# A nanobody against the phosphocarrier protein HPr

The starting design is a nanobody that lies against a helical patch of clostridial HPr, using its framework alongside the loops CDR2 and CDR3.

Target: MVTEKITVLNPSGLHARPASNFVQTTGQFKSTVHFSKGGNIYNGKSILSVLSACVKYKDEIELQINGSDENKALDFISAAIKNGLGEEIKG

Starting design: QWQLVESGGGLVQAGGSLRLSCTASGFLSSLLAVGWYRQTAGNEREWVAFINRGGNTNYADSVKGRFTISRDNAKNTVYLQMNSLKPEDTAVYYCAARYRDDEEDSWGQGTPVTVSS

Predicted structure:
């Protein structure tokens, strides 16, 4: 299992569009993808779970990725988040 | 065991409206989130709308401004109001719910919607 802490910089957090892009991205990998926020764990392959997490601008999440392609998945998914998941980010 | 039952599907002309219902067998307030998905033949399911226990909503870009998700805890039902329907909205519509954060979503059986031109 590999992990990485990431601060979300989307101005409206992981709302519908970046959440959908996130789930499309995580679905490309065989590894399980979860993330933690505020002591709760969410399924990164379920848009209902991602939206339920209510990730806001400047919230920190911890990616938790486990499987045969976990290193490639972590690199690709973390880069997608840091690039804004199809939106302009705010520093 | 939790069960979700969709209803309200049918045939409607383009520009028309339809309201789908998703009724839960247990208390709706116990579900963390409820969503609507749709699936056309030969394609993967597409997420459409979301509502959480607190009433916060989200929509796919393709339906924003036309569809509204709502919940009525007293009737144990989540609704999808579909307005300004287009032939492209033709699909089988599924209700899904999150009962627990780290488990698979629960799914209904689907209700078919056909939008004729």
């Amino acid at each position: 299992m590999v992990t990485e802490k990431i601060t979300v910089l989307n101005p409206s957090g992981l709302h519908a569009r970046p959440a959908s892009n996130f789930v499309q991205t995580t679905g490309q990998f065989k590894s399980t993808v979860h993330f933690s926020k505020g002591g709760n764990i969410y399924n990164g392959k379920s848009i209902l779970s991602v939206l339920s997490a209510c990730v806001k601008y400047k919230d920190e999440i911890e990616l938790q990725i486990n499987g045969s392609d976990e290193n490639k998945a972590l690199d690709f998914i973390s880069a997608a988040i840091k690039n804004g998941l199809g939106e302009e980010i705010k520093g | 065991q939790w069960q979700l039952v969709e209803s309200g599907g049918g045939l409607v002309q383009a520009g028309g409206s339809l309201r789908l219902s998703c009724t839960a067998s247990g208390f709706l307030s116990s579900l963390l989130a409820v969503g609507w998905y749709r699936q056309t033949a030969g394609n993967e399911r597409e997420w459409v709308a979301f509502i959480n226990r607190g009433g916060n909503t989200n929509y796919a870009d393709s339906v924003k401004g036309r569809f509204t998700i709502s919940r009525d805890n007293a009737k144990n039902t989540v609704y999808l109001q579909m307005n300004s329907l287009k032939p492209e909205d033709t699909a089988v519509y599924y209700c899904a719910a999150r009962y627990r954060d780290d488990e698979e979503d629960s799914w209904g059986q689907g209700t078919p919607v056909t939008v004729s031109s």

Numbering is sequential along each chain. The binder's Tyr37, Trp47, Phe50 and Asn58 together cover HPr's nonpolar Ala16, Ile47, Leu48 and Leu51, while its Asp61 forms a salt bridge with HPr's Arg17. From CDR3, Arg98 rests on the target's Leu48 and Ser49, and Asp105 hydrogen-bonds to its Ser46. All structures and binding effects here come from computation, not experiment.

Each round modifies the working design, the best variant so far.

## Round 1: R98V and E103P

Binder Arg98 lies against HPr's Leu48 and Ser49, while Glu103 has no steady partner. The pair likely favors complex formation and enters the working design.

Val98 keeps arginine's contacts, Pro103 meets HPr's His34 and Tyr42, and neighboring Glu104 gains hydrogen bonds to the target's His34 and Asn43. Valine may suit the leucine better, and proline may steady the loop, but their contributions cannot be separated.

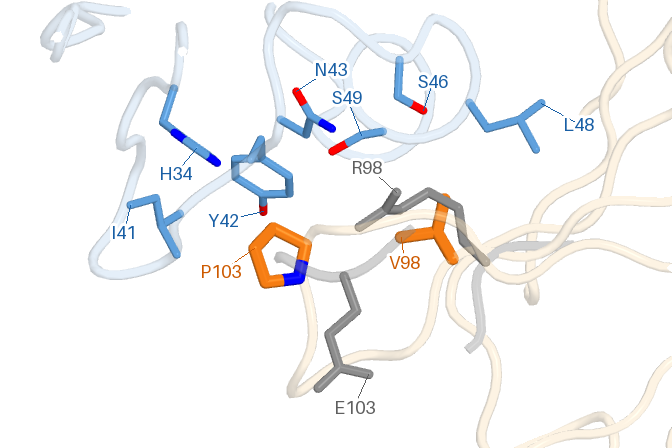
R98V and E103P (old side chains gray, new orange) with HPr's His34, Tyr42, Asn43, Leu48 and Ser49 (blue). These views use one predicted model apiece and draw its polar contacts as dashes; a bond that most other predictions lack is treated as absent in the text.

## Round 2: L32T

Leu32, in CDR1, grazes HPr's Ser52. The binding outlook for L32T is likely neutral, and the working design stands. Threonine is equally peripheral, though binder Pro103 gains contact with HPr's Asn43.

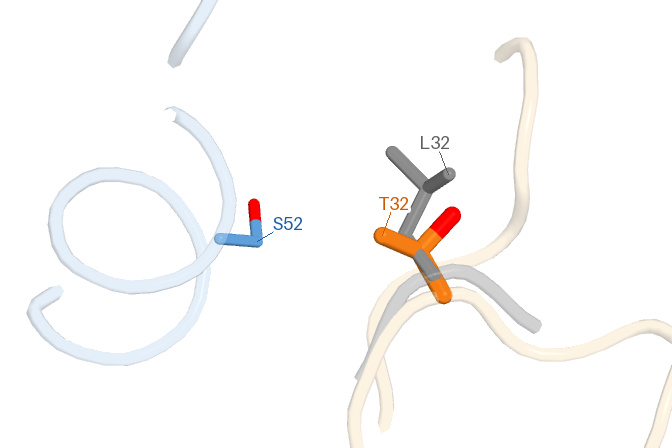
L32T beside HPr's Ser52.

## Round 3: L32T and D101P

L32T returns with a substitution at CDR3's Asp101, which has no lasting target contact. Together they raise predicted affinity, and both are kept.

Thr32 still skims HPr's Ser52, and Pro101 just reaches its Ile41. Since L32T alone is neutral, proline probably makes the difference, perhaps by restricting the loop so that binding costs less flexibility.

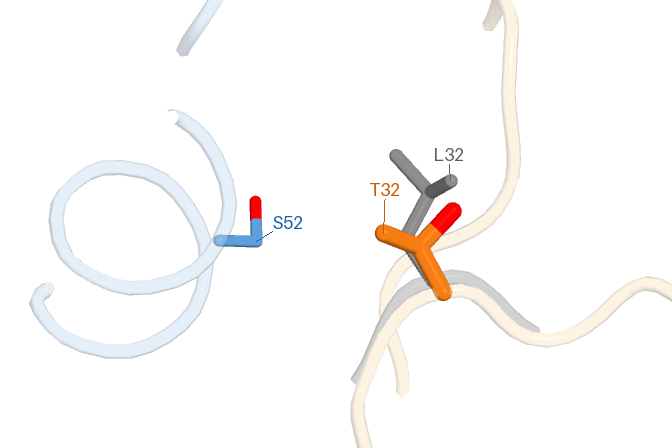
L32T near HPr's Ser52.

## Round 4: T32L and R100F

Binder Thr32 brushes HPr's Ser52, and Arg100 leans on the target's Asn40. The computed verdict is unfavorable, and neither is kept. Contacts are unchanged. Position 32 mattered little earlier, so phenylalanine may be the poorer fit beside the polar asparagine.

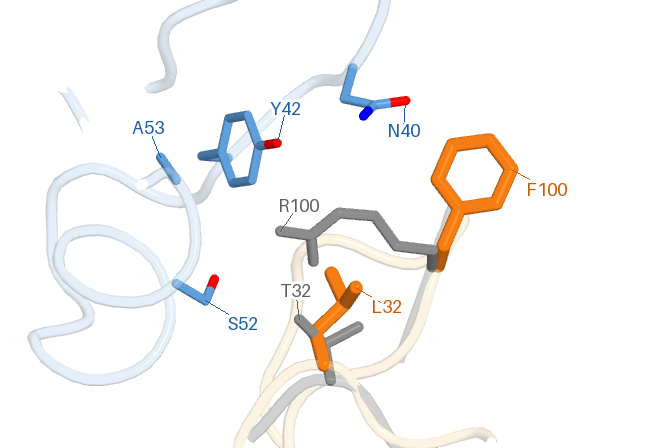
T32L and R100F with HPr's Asn40, Tyr42, Ser52 and Ala53.

## Round 5: E104Y and D105Y

Binder Glu104 hydrogen-bonds to HPr's His34 and Asn43, and Asp105 to HPr's Ser46. The tyrosines are expected to weaken binding greatly and are dropped. No reliable complex emerges, so disruption of those bonds by bulky rings is only a possibility.

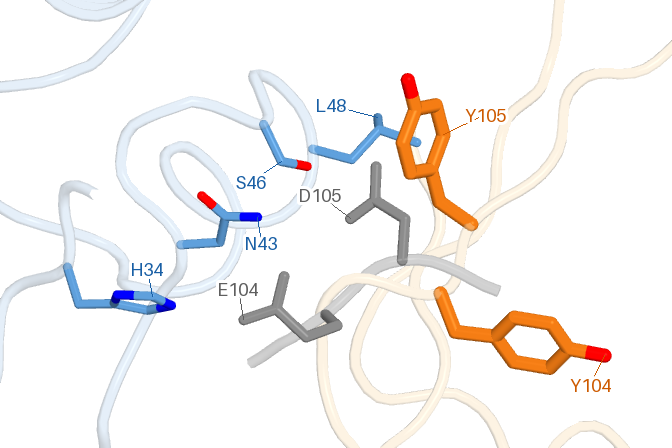
E104Y and D105Y with HPr's His34, Asn43, Ser46 and Leu48.

## Round 6: N58F

Asn58, in CDR2, sits against HPr's Ala16 and Leu51. N58F likely disfavors complex formation strongly and is set aside.

Phenylalanine touches the same residues, and the binder's Ala33 and Tyr37 even gain interactions with HPr's Leu48. The contacts do not explain the loss, though the ring may be too large here.

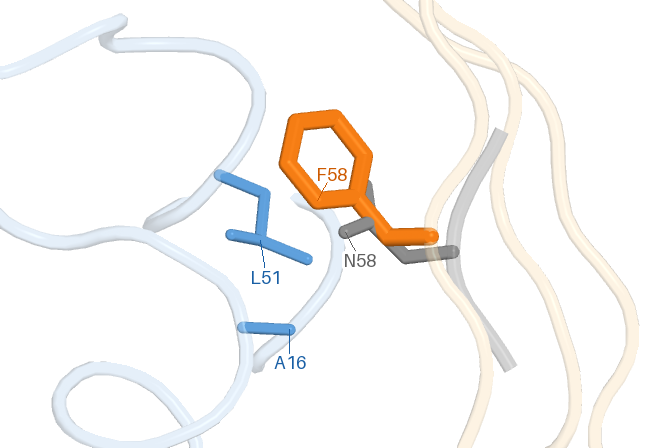
N58F beside HPr's Ala16 and Leu51.

## Round 7: E104Y

Binder Glu104, bonded to HPr's His34 and Asn43, now changes alone. The outlook for binding is likely negative, so glutamate stays.

Tyrosine loses those bonds and only brushes Asn43, while binder Pro103 leaves HPr's Ile41 and Tyr42, suggesting a loosened loop. The larger loss in round 5 implies an added cost from D105Y.

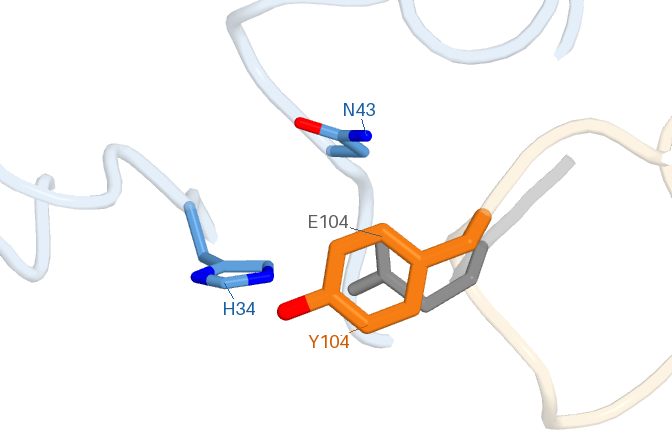
E104Y with HPr's His34 and Asn43.

## Round 8: P103L

Binder Pro103 rests on HPr's His34, Ile41 and Tyr42. Leucine raises modelled affinity and joins the working design.

Leu103's backbone hydrogen-bonds to HPr's Asn43. Binder Pro101 now lies against the target's Tyr42, pairs backbone to backbone with its Asn43, and makes a backbone hydrogen bond to its Ser49. Glu104 loses its bonds to HPr. Removing this proline plausibly lets CDR3 align with the target's strand, trading side-chain bonds for main-chain ones.

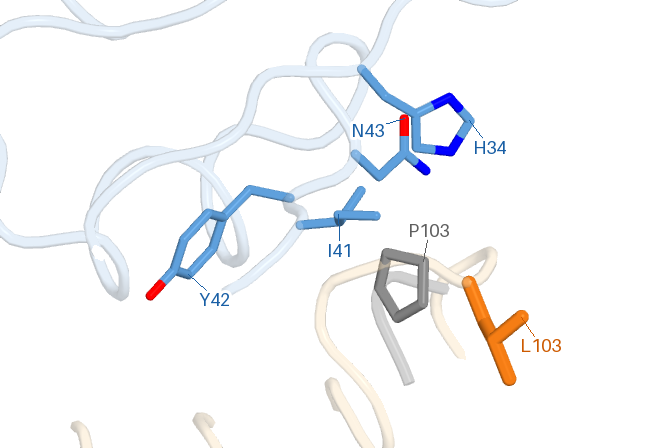
P103L with HPr's His34, Ile41, Tyr42 and Asn43.

## Round 9: A96E and P101K

Binder Ala96 grazes HPr's Leu48, while Pro101 engages the target's Tyr42, Asn43 and Ser49. The prediction is strongly unfavorable, and both are discarded. The variant cannot be placed with confidence. A charge near the leucine or a floppier loop could be responsible.

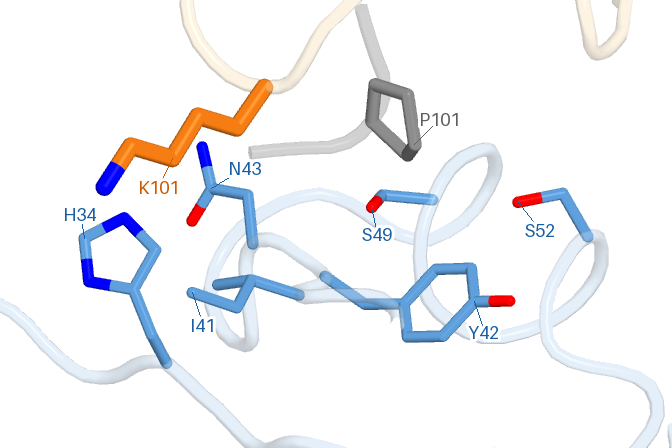
P101K with HPr's Ile41, Tyr42, Asn43 and Ser49.

## Round 10: F50I and N58L

Binder Phe50 covers HPr's Leu48, Leu51 and Ser52, and binder Asn58 also meets Leu51. The pair is expected to weaken binding sharply and is not kept. No dependable arrangement is found, perhaps because isoleucine cannot replace a broad aromatic face or leucine fits poorly at 58.

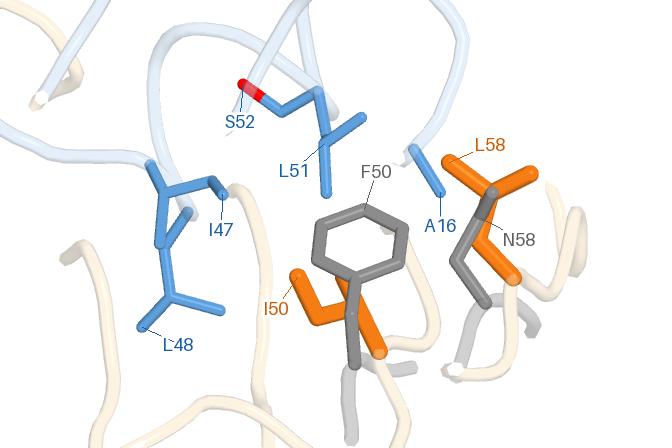
F50I and N58L with HPr's Ala16, Leu48, Leu51 and Ser52.

## Round 11: G54R and D105P

Gly54, in CDR2, has no steady partner, while binder Asp105 bonds to HPr's Ser46. The pair likely leaves complex formation about the same, and the working design is unchanged. Arg54 stays unengaged and Pro105 only skims Ser46, suggesting that this hydrogen bond is dispensable.

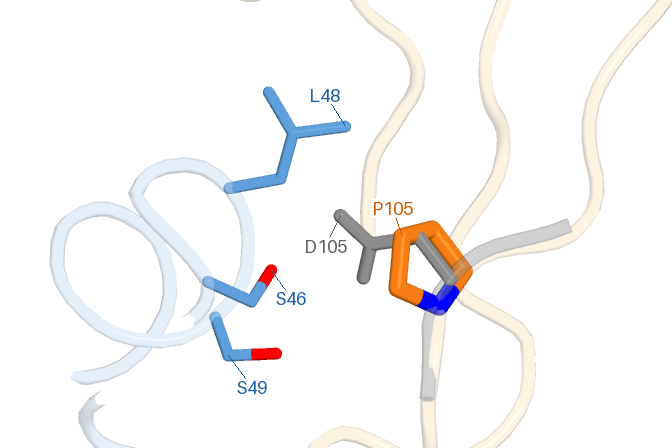
D105P with HPr's Ser46, Leu48 and Ser49.

## Round 12: A97L and D105W

Binder Ala97 lightly touches HPr's Leu48, and Asp105 bonds to the target's Ser46. The predicted outlook is strongly negative, so neither is retained. With no trustworthy structure, crowding by the larger side chains remains a guess.

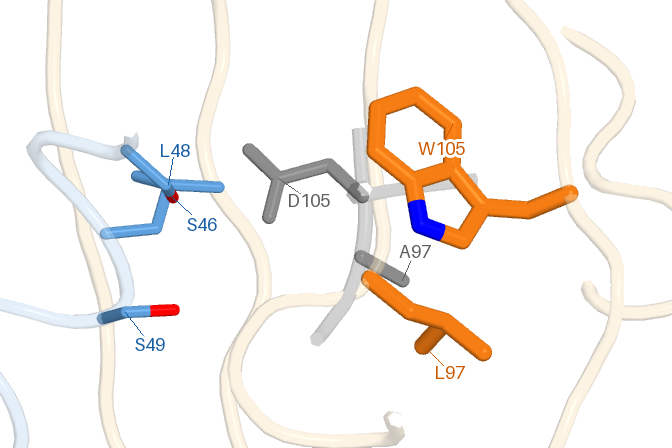
A97L and D105W laid onto the earlier design's pose, with HPr's Ser46, Leu48 and Ser49.

## Round 13: P101N and D102E

Binder Pro101 holds HPr's Tyr42, Asn43 and Ser49. Its neighbor Asp102 rests on HPr's Ile41 and uses its backbone to bond to that residue and to His34. The substitutions lower predicted affinity and are dropped.

Neither new residue keeps a steady contact, and binder Leu103 settles onto HPr's His34, Ile41 and Tyr42. The loop appears to slip out of alignment.

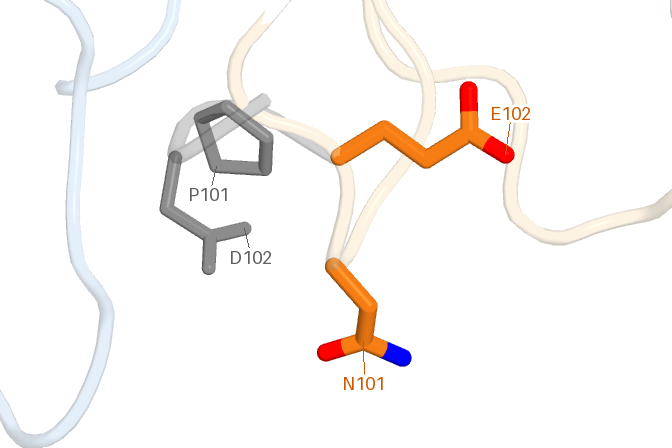
P101N and D102E, with the old binder laid onto the new pose.

## Round 14: P101I and L103H

The binder's Pro101 and Leu103 both bond through their backbones to HPr's Asn43. The computed call is strongly unfavorable, and the working design stands.

Those bonds survive, and Ile101 contacts HPr's Asn40 and Tyr42, but binder Asp102 loses its backbone pairing with HPr's Ile41. That modest change hardly explains so large a loss.

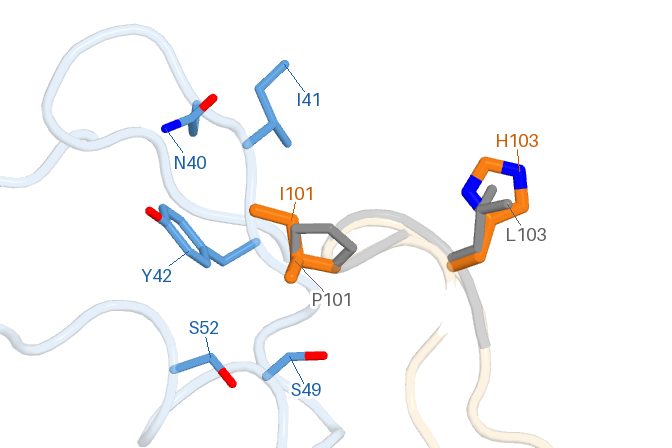
P101I and L103H with HPr's Asn40, Ile41, Tyr42 and Ser49.

## Round 15: N58P and A96V

Binder Asn58 meets HPr's Leu51, and Ala96 just reaches the target's Leu48. These substitutions are expected to weaken binding severely and are discarded. No convincing complex results. Proline may distort the backbone, or valine may crowd its neighbors.

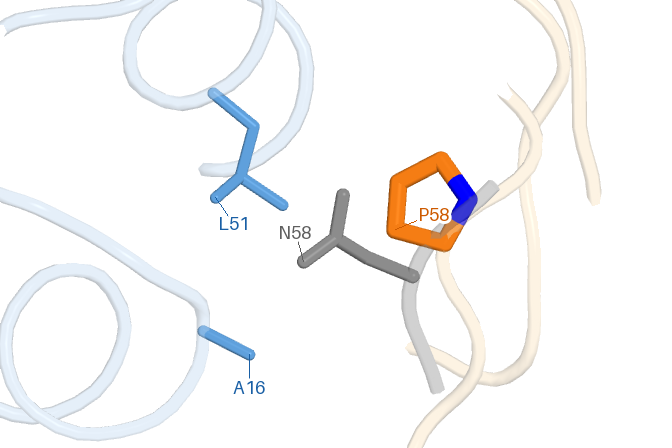
N58P beside HPr's Ala16 and Leu51.

## Round 16: P101Y

Binder Pro101, set against HPr's Tyr42 and bonded to its Asn43 and Ser49, changes alone. P101Y likely disfavors complex formation, so proline stays.

Tyrosine finds no steady partner. Binder Asp102 releases HPr's His34 and Ile41, while Leu103 shifts onto the target's Ile41 and Tyr42. This echoes round 13 and suggests that proline helps position its neighbor.

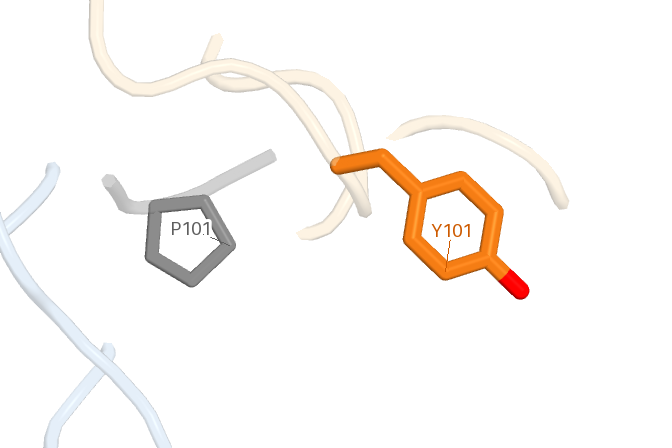
P101Y, with the old binder laid onto the new pose.

## Round 17: L103F and D105R

The binder's Leu103 and Asp105 hydrogen-bond to HPr's Asn43 and Ser46, respectively. The binding outlook is likely very negative, and neither substitution is kept.

Phe103 merely brushes Asn43, and Arg105 has no steady contact. Binder Pro101 gains HPr's Asn40 but loses its pairing with Asn43, and Asp102 loses its bond to HPr's His34. Either large residue could be displacing the loop.

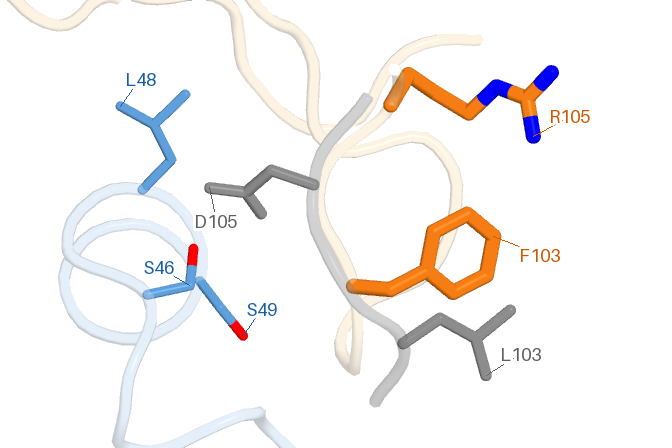
L103F and D105R with HPr's Ser46, Leu48 and Ser49.

## Round 18: F50T and P101Y

Binder Phe50 spans HPr's Leu48, Leu51 and Ser52, while Pro101 lies along the target's strand. The pair greatly lowers modelled affinity and is set aside.

Thr50 keeps the leucines but loses Ser52, and the binder's Tyr101 and Asp102 disengage. The loss exceeds that of P101Y alone, suggesting that small, polar threonine covers the leucines less well.

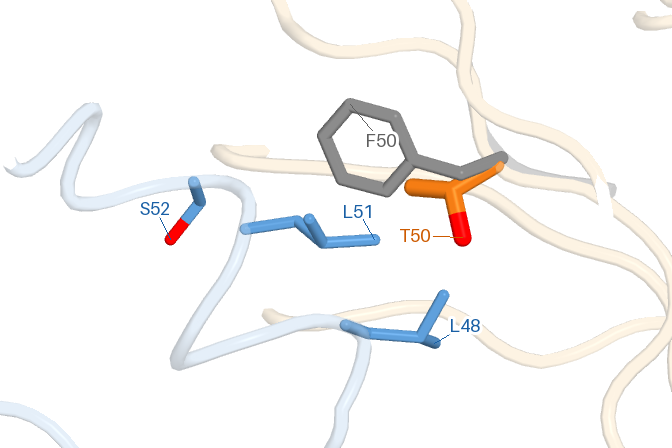
F50T with HPr's Leu48, Leu51 and Ser52.

## The final design: L32T, R98V, D101P and E103L

The working design from round 8 is the best overall. It is predicted to bind far better than the start, with a confidently modelled interface.

Final design: QWQLVESGGGLVQAGGSLRLSCTASGFLSSLTAVGWYRQTAGNEREWVAFINRGGNTNYADSVKGRFTISRDNAKNTVYLQMNSLKPEDTAVYYCAAVYRPDLEDSWGQGTPVTVSS

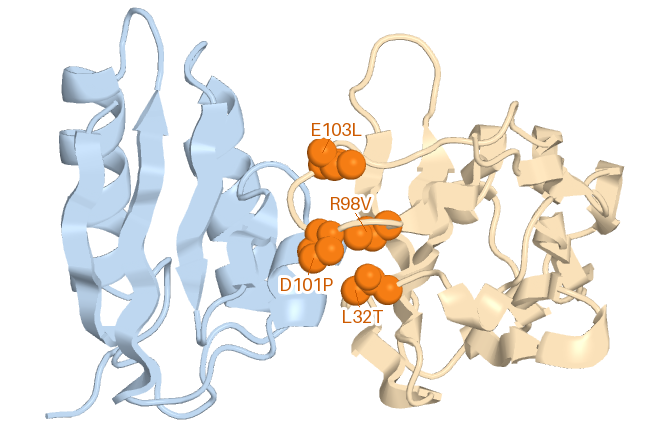
The final complex, with HPr pale blue, the binder pale orange and side chains that differ from the start as orange spheres.

## What HPr wants from a binder

The predictions favor nonpolar cover for HPr's helical patch around Leu48 and Leu51, supplied by the binder's Tyr37, Trp47, Phe50 and Val98, with compact Asn58 alongside. Binder Asp61 pairs with HPr's Arg17, although it, Tyr37 and Trp47 are never varied.

They also favor a CDR3 whose backbone follows HPr's strand from Ile41 to Asn43. The binder's Pro101, Asp102 and Leu103 provide this, with proline preferred at 101 but leucine preferred over proline at 103.

The clearest things to avoid are phenylalanine at binder position 58 and tyrosine at 101. Paired substitutions also caution against shrinking Phe50, enlarging Ala96 or Ala97, and placing a large side chain at 105, where fit seems to matter more than the hydrogen bond.